# A nanobody against the helix and strand of an archaeal ubiquitin-like domain

The binder covers one side of an archaeal ubiquitin-like domain-containing protein: a helix bearing acidic side chains, the neighbouring strand and nearby loops. It is a 126-residue nanobody with binding loops CDR1, CDR2 and CDR3, numbered sequentially rather than by an antibody scheme. All structures and binding effects here are computed, and would have to be confirmed by experiment.

Target sequence: MGSEFNITVIVSSSSKEVTLAVTDSNSVNSIMETLVETLHLSQKYVLTDDSNRILSGSLTCSDCGFHEGSKLLLIPDPTGGFYS

Starting nanobody: DVQLVESGGGLVQAGGSLRLSCAASGFTFSSYRMYWGRQAPGKGREWVSGITPDGGIKAYASSVKGRFTISRDNAKNTLYLQMNNLKPEDTALYYCVKGPLPGGYLIGPDEDDFYWGQGTQVTVSS

Here is the predicted structure of the unmutated complex.
């Protein structure tokens, strides 16, 4: 059981920042679901790391190498945003 | 029937602390994300903080990060907000908010899918 640490998620479409307190065992999917509900997001998004790599929802914070102060970008899903 | 009863508000000097509580009933508390929202005089409602059903993820608006801490006790059906280093701009009516049932919603729910309590007043004097 890892200690809690803070990460910052930047929502690219609005430039809003959200601070999340997470642990190593939390999944990317949990993070995305929390952001979608909290921010009332109306379209599909993906979470990317500081290398612009799209993170699989099944990965944990430990799998992603997140740590205190990590910054992530939430961007519209490239495949979902073009099919309306 | 869903009920959310907030308490713990009051008048406090800048730099002070308050702890808000929200007693929840009428639904399976441990299955839902819970939130604190607030509304300052003459302004729209603003989200403040949120917490996942198991407490594993906590979210904070940038205006309160580092000062406010959300927590929940699922055995007691209670949501908490610890507010430290309070500022006059934190003056607002603070609401306990129940989210909709999670899962299956990659497109977020409407504001109308959230249940808001009656609120507890927090007034921070300079």
């Amino acid at each position: 059981m890892g200690s809690e640490f803070n990460i910052t998620v930047i929502v690219s479409s609005s430039s809003k920042e959200v601070t999340l307190a997470v642990t190593d065992s939390n999944s990317v999917n949990s993070i995305m679901e929390t952001l979608v509900e909290t921010l009332h997001l109306s379209q599909k998004y993906v979470l990317t790391d500081d290398s612009n790599r799209i993170l699989s929802g099944s990965l944990t914070c430990s799998d992603c190498g997140f740590h205190e102060g990590s910054k992530l970008l939430l961007i519209p899903d490239p495949t979902g945003g073009f099919y309306s | 029937d869903v009920q959310l009863v907030e308490s713990g508000g009051g008048l406090v000097q800048a730099g002070g602390s308050l702890r808000l509580s929200c007693a929840a009933s009428g639904f399976t508390f441990s299955s839902y994300r819970m939130y604190w929202g607030r509304q300052a005089p003459g302004k729209g409602r603003e989200w403040v903080s949120g917490i996942t059903p198991d407490g594993g993820i906590k979210a904070y608006a940038s205006s309160v990060k580092g000062r406010f801490t959300i927590s929940r006790d699922n055995a007691k059906n209670t949501l908490y907000l610890q507010m430290n280093n309070l500022k006059p701009e934190d003056t607002a009516l603070y609401y306990c908010v129940k989210g909709p049932l999670p899962g299956g919603y990659l497109i977020g729910p409407d504001e109308d899918d959230f249940y808001w309590g009656q609120g507890t007043q927090v007034t921070v004097s300079s």

Mutations are always in the binder, and each mutant is compared with its parent, the best design up to that point.

## CDR3 and the loop after the helix

The first mutant changes I to E at position 107, where the isoleucine rests against target S42. This is predicted to boost binding, and the mutant becomes the parent. The glutamate only grazes target L41, so contacts do not explain the gain.

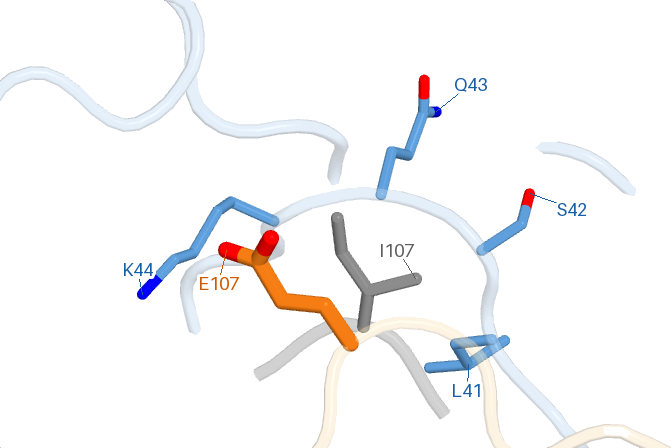
I to E at position 107 near target L41, S42 and K44, with the old side chain gray, the new one orange and target residues blue. In every panel, a dashed line is a polar contact in that particular model; the text counts only contacts that most of the models share.

The next mutant combines L to R at position 101, Y to D at position 105 and G to R at position 108. L101 has no stable contact, Y105 hydrogen-bonds to target N29 and lies against M32 and E33, and G108 makes a backbone hydrogen bond with target L41. Predicted binding rises, and all three mutations are kept. R101 and D105 scarcely reach the target, but R108 meets target S42 and Y83 and pairs its backbone with S84. Binder L106 settles onto target M32, E33 and V36, while binder R33 loses its salt bridge to E37. The rearranged loop may fit better, though no single mutation can be credited.

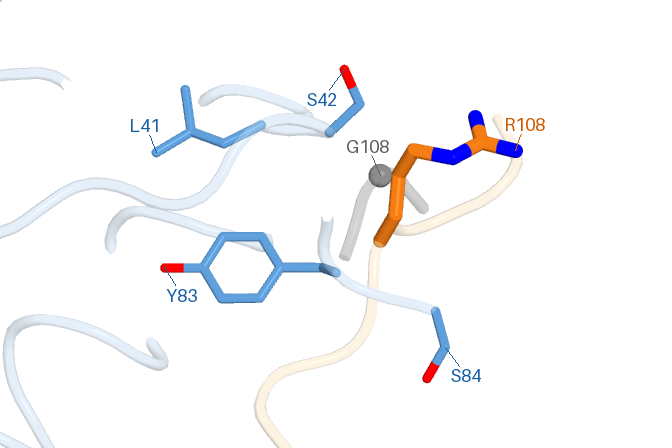
G to R at position 108, with target L41, S42, Y83 and S84.

## The helix face

In CDR1, Y to R at position 35 replaces a tyrosine that hydrogen-bonds to target E37 and lies against E37 and T38. The change is predicted to diminish binding sharply. The arginine bonds only to the backbone of E37, and binder P100, L106 and P109 each lose a helix contact. Although a positive charge might seem suited to this acidic surface, the ring's shape probably matters more.

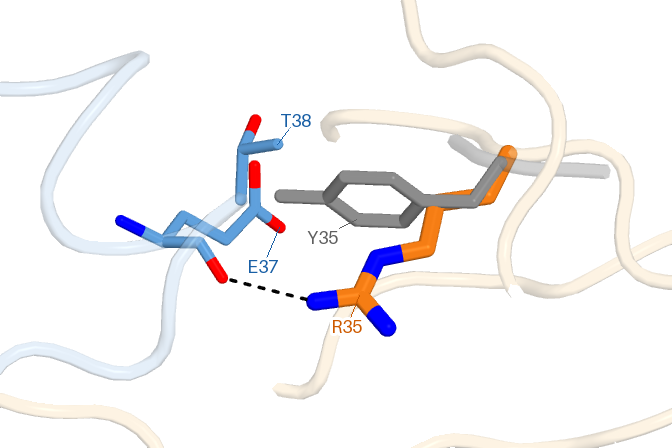
Y to R at position 35, with target E37 and T38.

L to D at position 106 alters the leucine that now sits on target M32, E33, V36 and Y83. A large drop in binding is predicted. The aspartate finds no lasting contact, and binder R108 lets go of target Y83 and S84. A carboxylate is probably a poor partner for a largely nonpolar patch bordered by a glutamate.

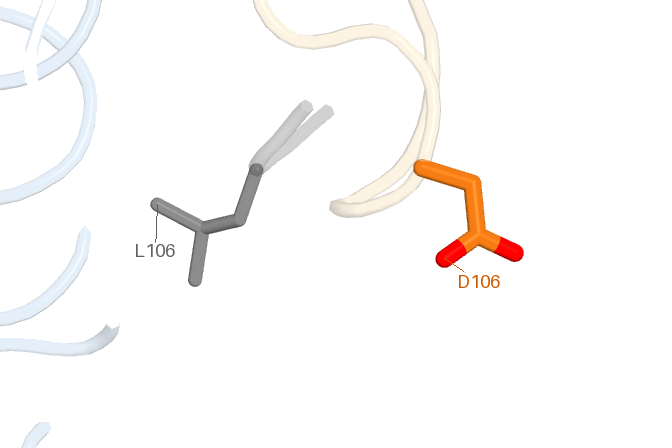
L to D at position 106, with the old binder overlaid on the new pose and no target residue near enough to draw.

L to W at position 106 puts a large aromatic ring in place of the same leucine. This too is predicted to diminish binding, though less severely. The tryptophan does not settle on the target, and binder P109 loses target V36 and H40. The patch appears to select for shape as well as hydrophobicity.

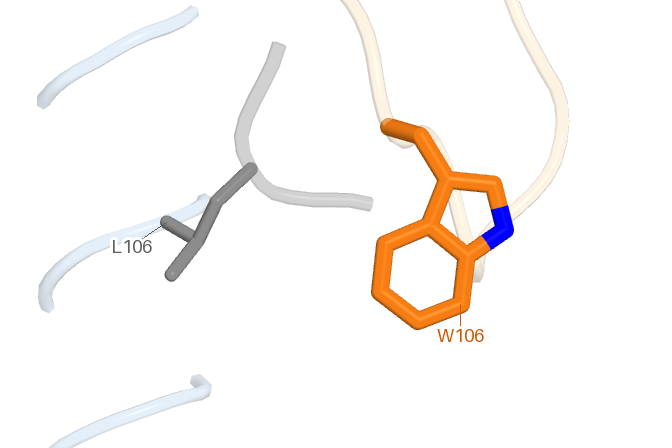
L to W at position 106, with the old binder overlaid on the new pose and no target residue within drawing range.

## Contacts across the three loops

One mutant joins G to W at position 104, D to L at position 105 and F to L at position 114. G104 and D105 just brush target E33, while F114 lies on target E37 and H40. Predicted binding falls steeply, so the parent stays. No reliable pose emerges, and the effects of added bulk and a lost ring cannot be separated.

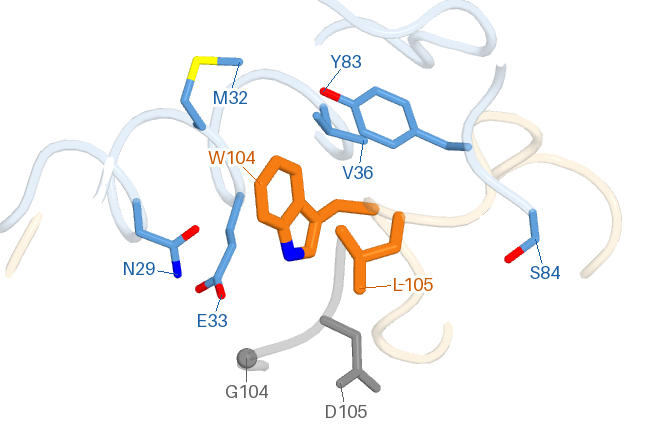
G to W at position 104 and D to L at position 105, overlaid on the parent's pose near target N29, M32, E33 and Y83.

Another carries I to L at position 57, K to F at position 58 and L to Q at position 106. In CDR2, I57 nestles among target V22, N26, S30, I31 and T34, and K58 forms a salt bridge with target E4 and a backbone bond with A21. L106 covers the patch around target M32. Together the mutations are predicted to diminish binding greatly. The binder cannot be placed with confidence, perhaps because packing and charge pairing are disturbed at once.

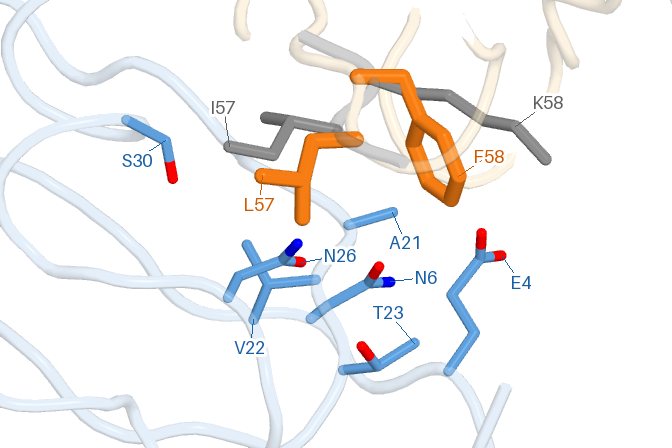
I to L at position 57 and K to F at position 58, overlaid on the parent's pose near target E4, A21, V22 and N26.

F to T at position 114 changes only the ring lying on target E37 and H40. Binding is expected to be much weaker. The threonine makes no consistent contact, and binder L106 slips off target M32, V36 and Y83. This suggests that the phenylalanine also helps position the rest of CDR3.

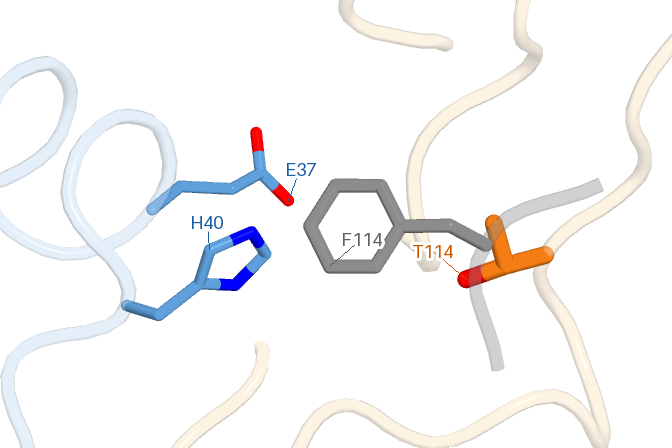
F to T at position 114, with target E37 and H40.

The following mutant has R to N at position 33, K to H at position 58 and F to W at position 114. Binder R33 lies along target E33, T34 and E37 and forms a salt bridge with E33; K58 pairs with target E4, and F114 covers E37 and H40. The predicted loss of binding is large. The pose is uncertain, so the removal of positive charges is only a plausible cause.

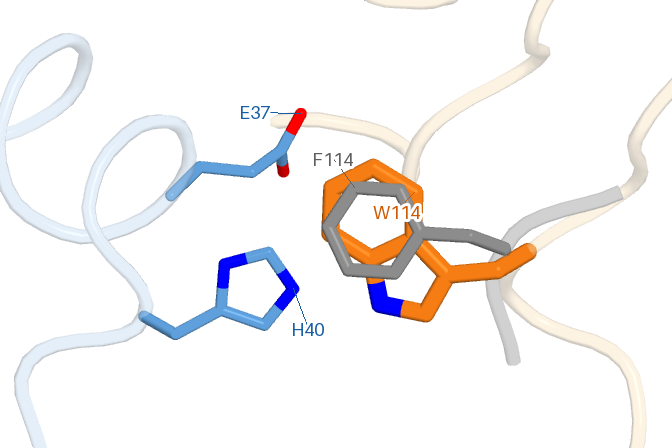
F to W at position 114, overlaid on the parent's pose beside target E37 and H40.

R to Y at position 33, P to H at position 109 and F to R at position 114 all alter helix contacts, with P109 resting on target V36, E37 and H40. The set is predicted to diminish binding heavily. Y33 hydrogen-bonds to target E33, and R114 to H40 and the E37 backbone, but H109 does not engage. Binder Y35 loses its bond to E37, and L106 leaves M32 and V36. The new hydrogen bonds apparently cannot offset the lost packing and salt bridge.

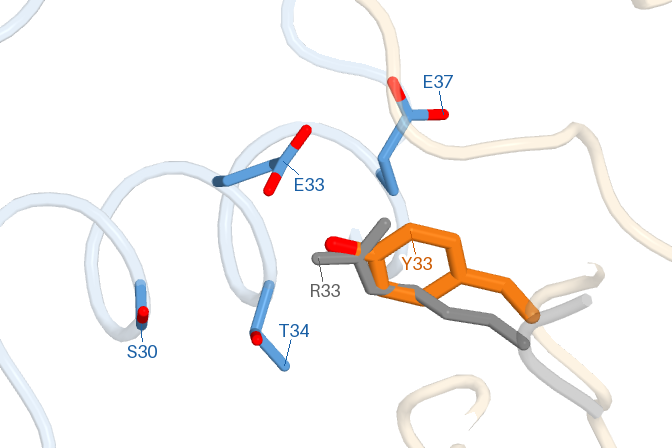
R to Y at position 33, with target S30, E33, T34 and E37.

Next come I to V at position 57, R to N at position 101 and R to S at position 108. I57 sits between strand and helix, R101 skims target E37, and R108 holds Y83 and S84. Computed binding is far poorer. Shortening these side chains may cost packing, but without a dependable pose the cause remains open.

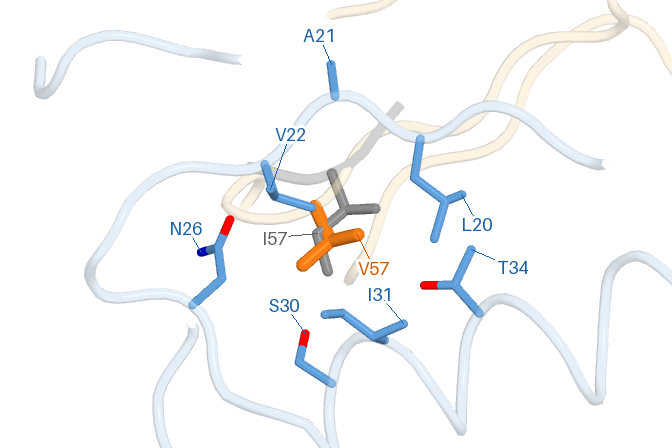
I to V at position 57, with target V22, N26, S30, I31 and T34.

## CDR3 along the helix and the target's tail

P to S at position 100 replaces a proline lying against target E37. The mutation is predicted to boost binding and passes into the new parent. Serine hydrogen-bonds to E37 through both its side chain and its backbone, which offers an NH that proline lacks. Binder R33 regains its salt bridge to E37, and the backbones of G103 and G104 bond to target E33 and N29, respectively. This polar network seems to outweigh some lost packing by binder L106 and P109.

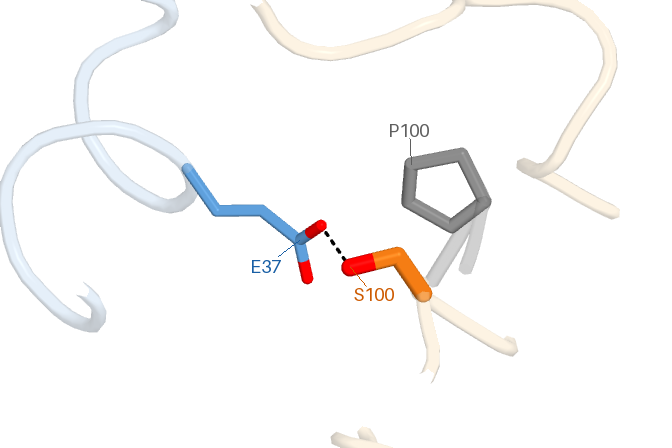
P to S at position 100, with target E37.

L to F at position 106 replaces the leucine, here in contact with target M32, E33 and Y83. Predicted binding declines. The ring only grazes target V36, Y83 and S84, and binder G104 loses its bonds to the helix. As with tryptophan, an aromatic side chain seems to fit less well than leucine.

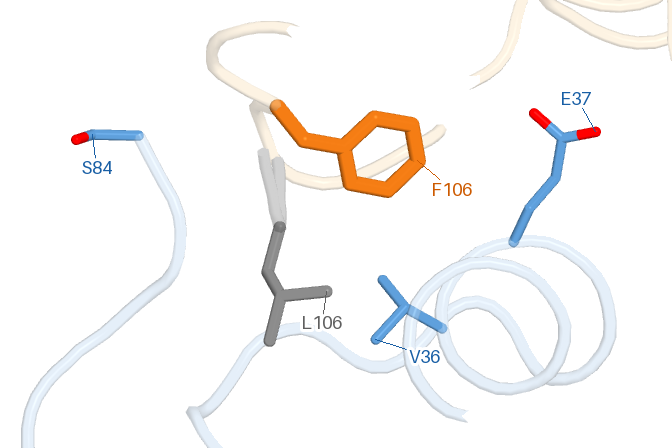
L to F at position 106, with the old binder overlaid on the new pose near target V36, E37 and S84.

E to D at position 107 shortens a side chain in marginal contact with target V36, Y83 and S84. It is predicted to diminish binding substantially. The aspartate gains a salt bridge with target K44 and a backbone bond to S84, yet binder R33, G103 and G104 lose their links to E37, E33 and N29, respectively. The new pairing may draw the loop away from better contacts.

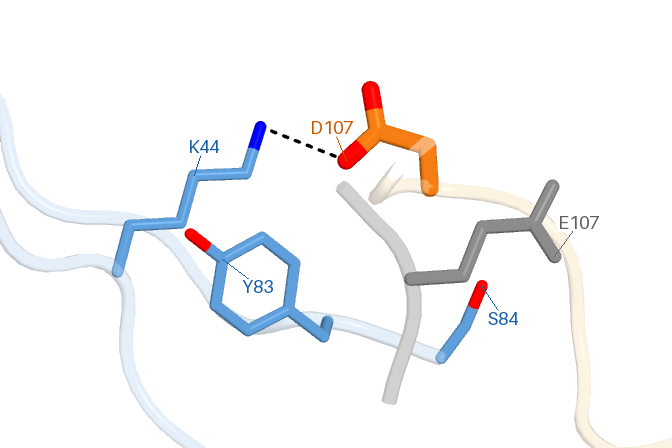
E to D at position 107, with target K44, Y83 and S84.

## The CDR2 pocket and CDR3 positions

I to N at position 57, E to L at position 107 and F to D at position 114 change the isoleucine by target V22 and I31, the lightly touching glutamate, and the ring on target E37 and H40. Modelled binding drops a long way. No trustworthy pose results; polar groups at formerly nonpolar contacts could be responsible.

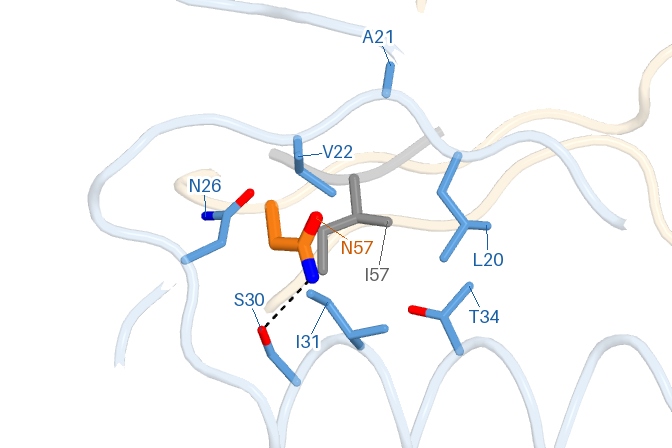
I to N at position 57, with target L20, V22, I31 and T34.

D to V at position 105 replaces an aspartate that hardly reaches target E33. Predicted binding is essentially unchanged, and the parent is retained. Valine is just as peripheral, and lost hydrogen bonds at binder G103 and G104 may be balanced by gains at R101, L106 and P109.

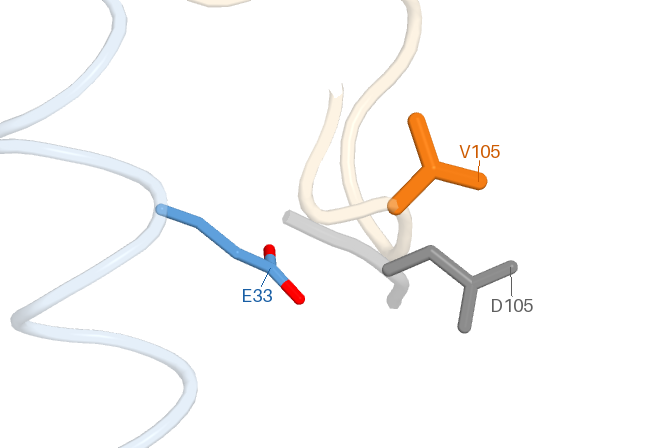
D to V at position 105, with target E33.

P to G at position 102 alters another residue at the fringe of target E33. This is predicted to diminish binding. Glycine keeps no regular contact, and the links from binder R33 to target E37 and from G103 to E33 disappear. The proline's rigidity probably holds the loop in shape.

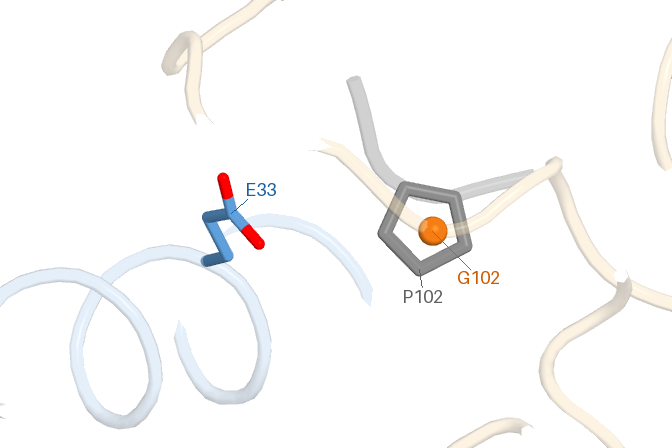
P to G at position 102, with target E33.

A further mutant combines I to N at position 57, G to N at position 99 and F to R at position 114. I57 fills its pocket, G99 lies just within reach of target E37, and F114 covers E37 and H40. Much weaker binding is predicted. The pose is again unresolved, leaving the individual effects unknown.

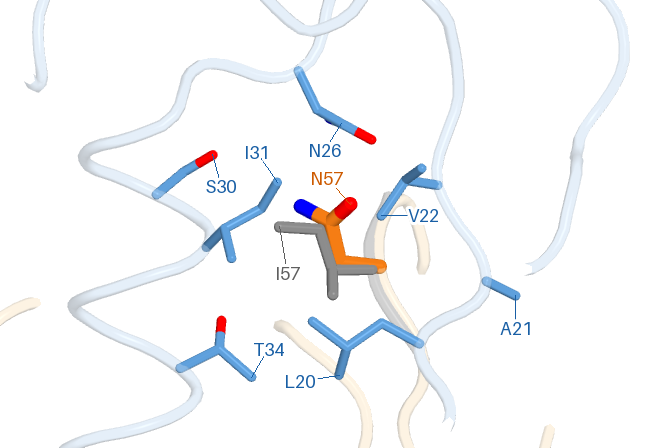
I to N at position 57, overlaid on the parent's pose among target V22, N26, I31 and T34.

## What the target wants from a binder

The best design carries S100, R101, D105, E107 and R108. It has a confidently modelled interface and is predicted to bind far better than the starting nanobody.

Final nanobody: DVQLVESGGGLVQAGGSLRLSCAASGFTFSSYRMYWGRQAPGKGREWVSGITPDGGIKAYASSVKGRFTISRDNAKNTLYLQMNNLKPEDTALYYCVKGSRPGGDLERPDEDDFYWGQGTQVTVSS

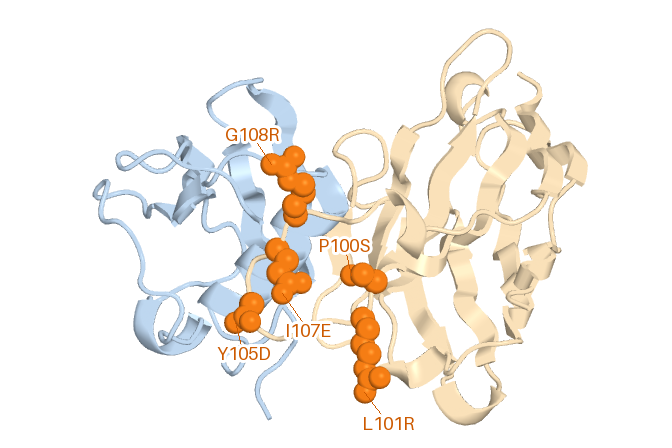
The final complex, with the target pale blue, the binder pale orange and side chains that differ from the start as orange spheres.

The predictions favor surrounding target E37 with binder R33 for charge pairing, S100 for hydrogen bonding, and the rings of Y35 and F114 for packing. Along the helix, they favor G103 and G104 as backbone donors, a rigid P102, and leucine at 106 against target M32 and Y83. Binder R108 holds the target's tail and P109 rests on V36 and H40. On the strand side, nonpolar I57 fills the pocket and K58 pairs with target E4. These last four positions change only in combinations, so their individual preferences are less certain.

Position 105 tolerates aspartate or valine, whereas 107 favors glutamate over isoleucine or aspartate. The predictions argue against acidic or aromatic residues at 106, arginine at 35, threonine at 114, and new polar contacts that come at the expense of the hold on the helix.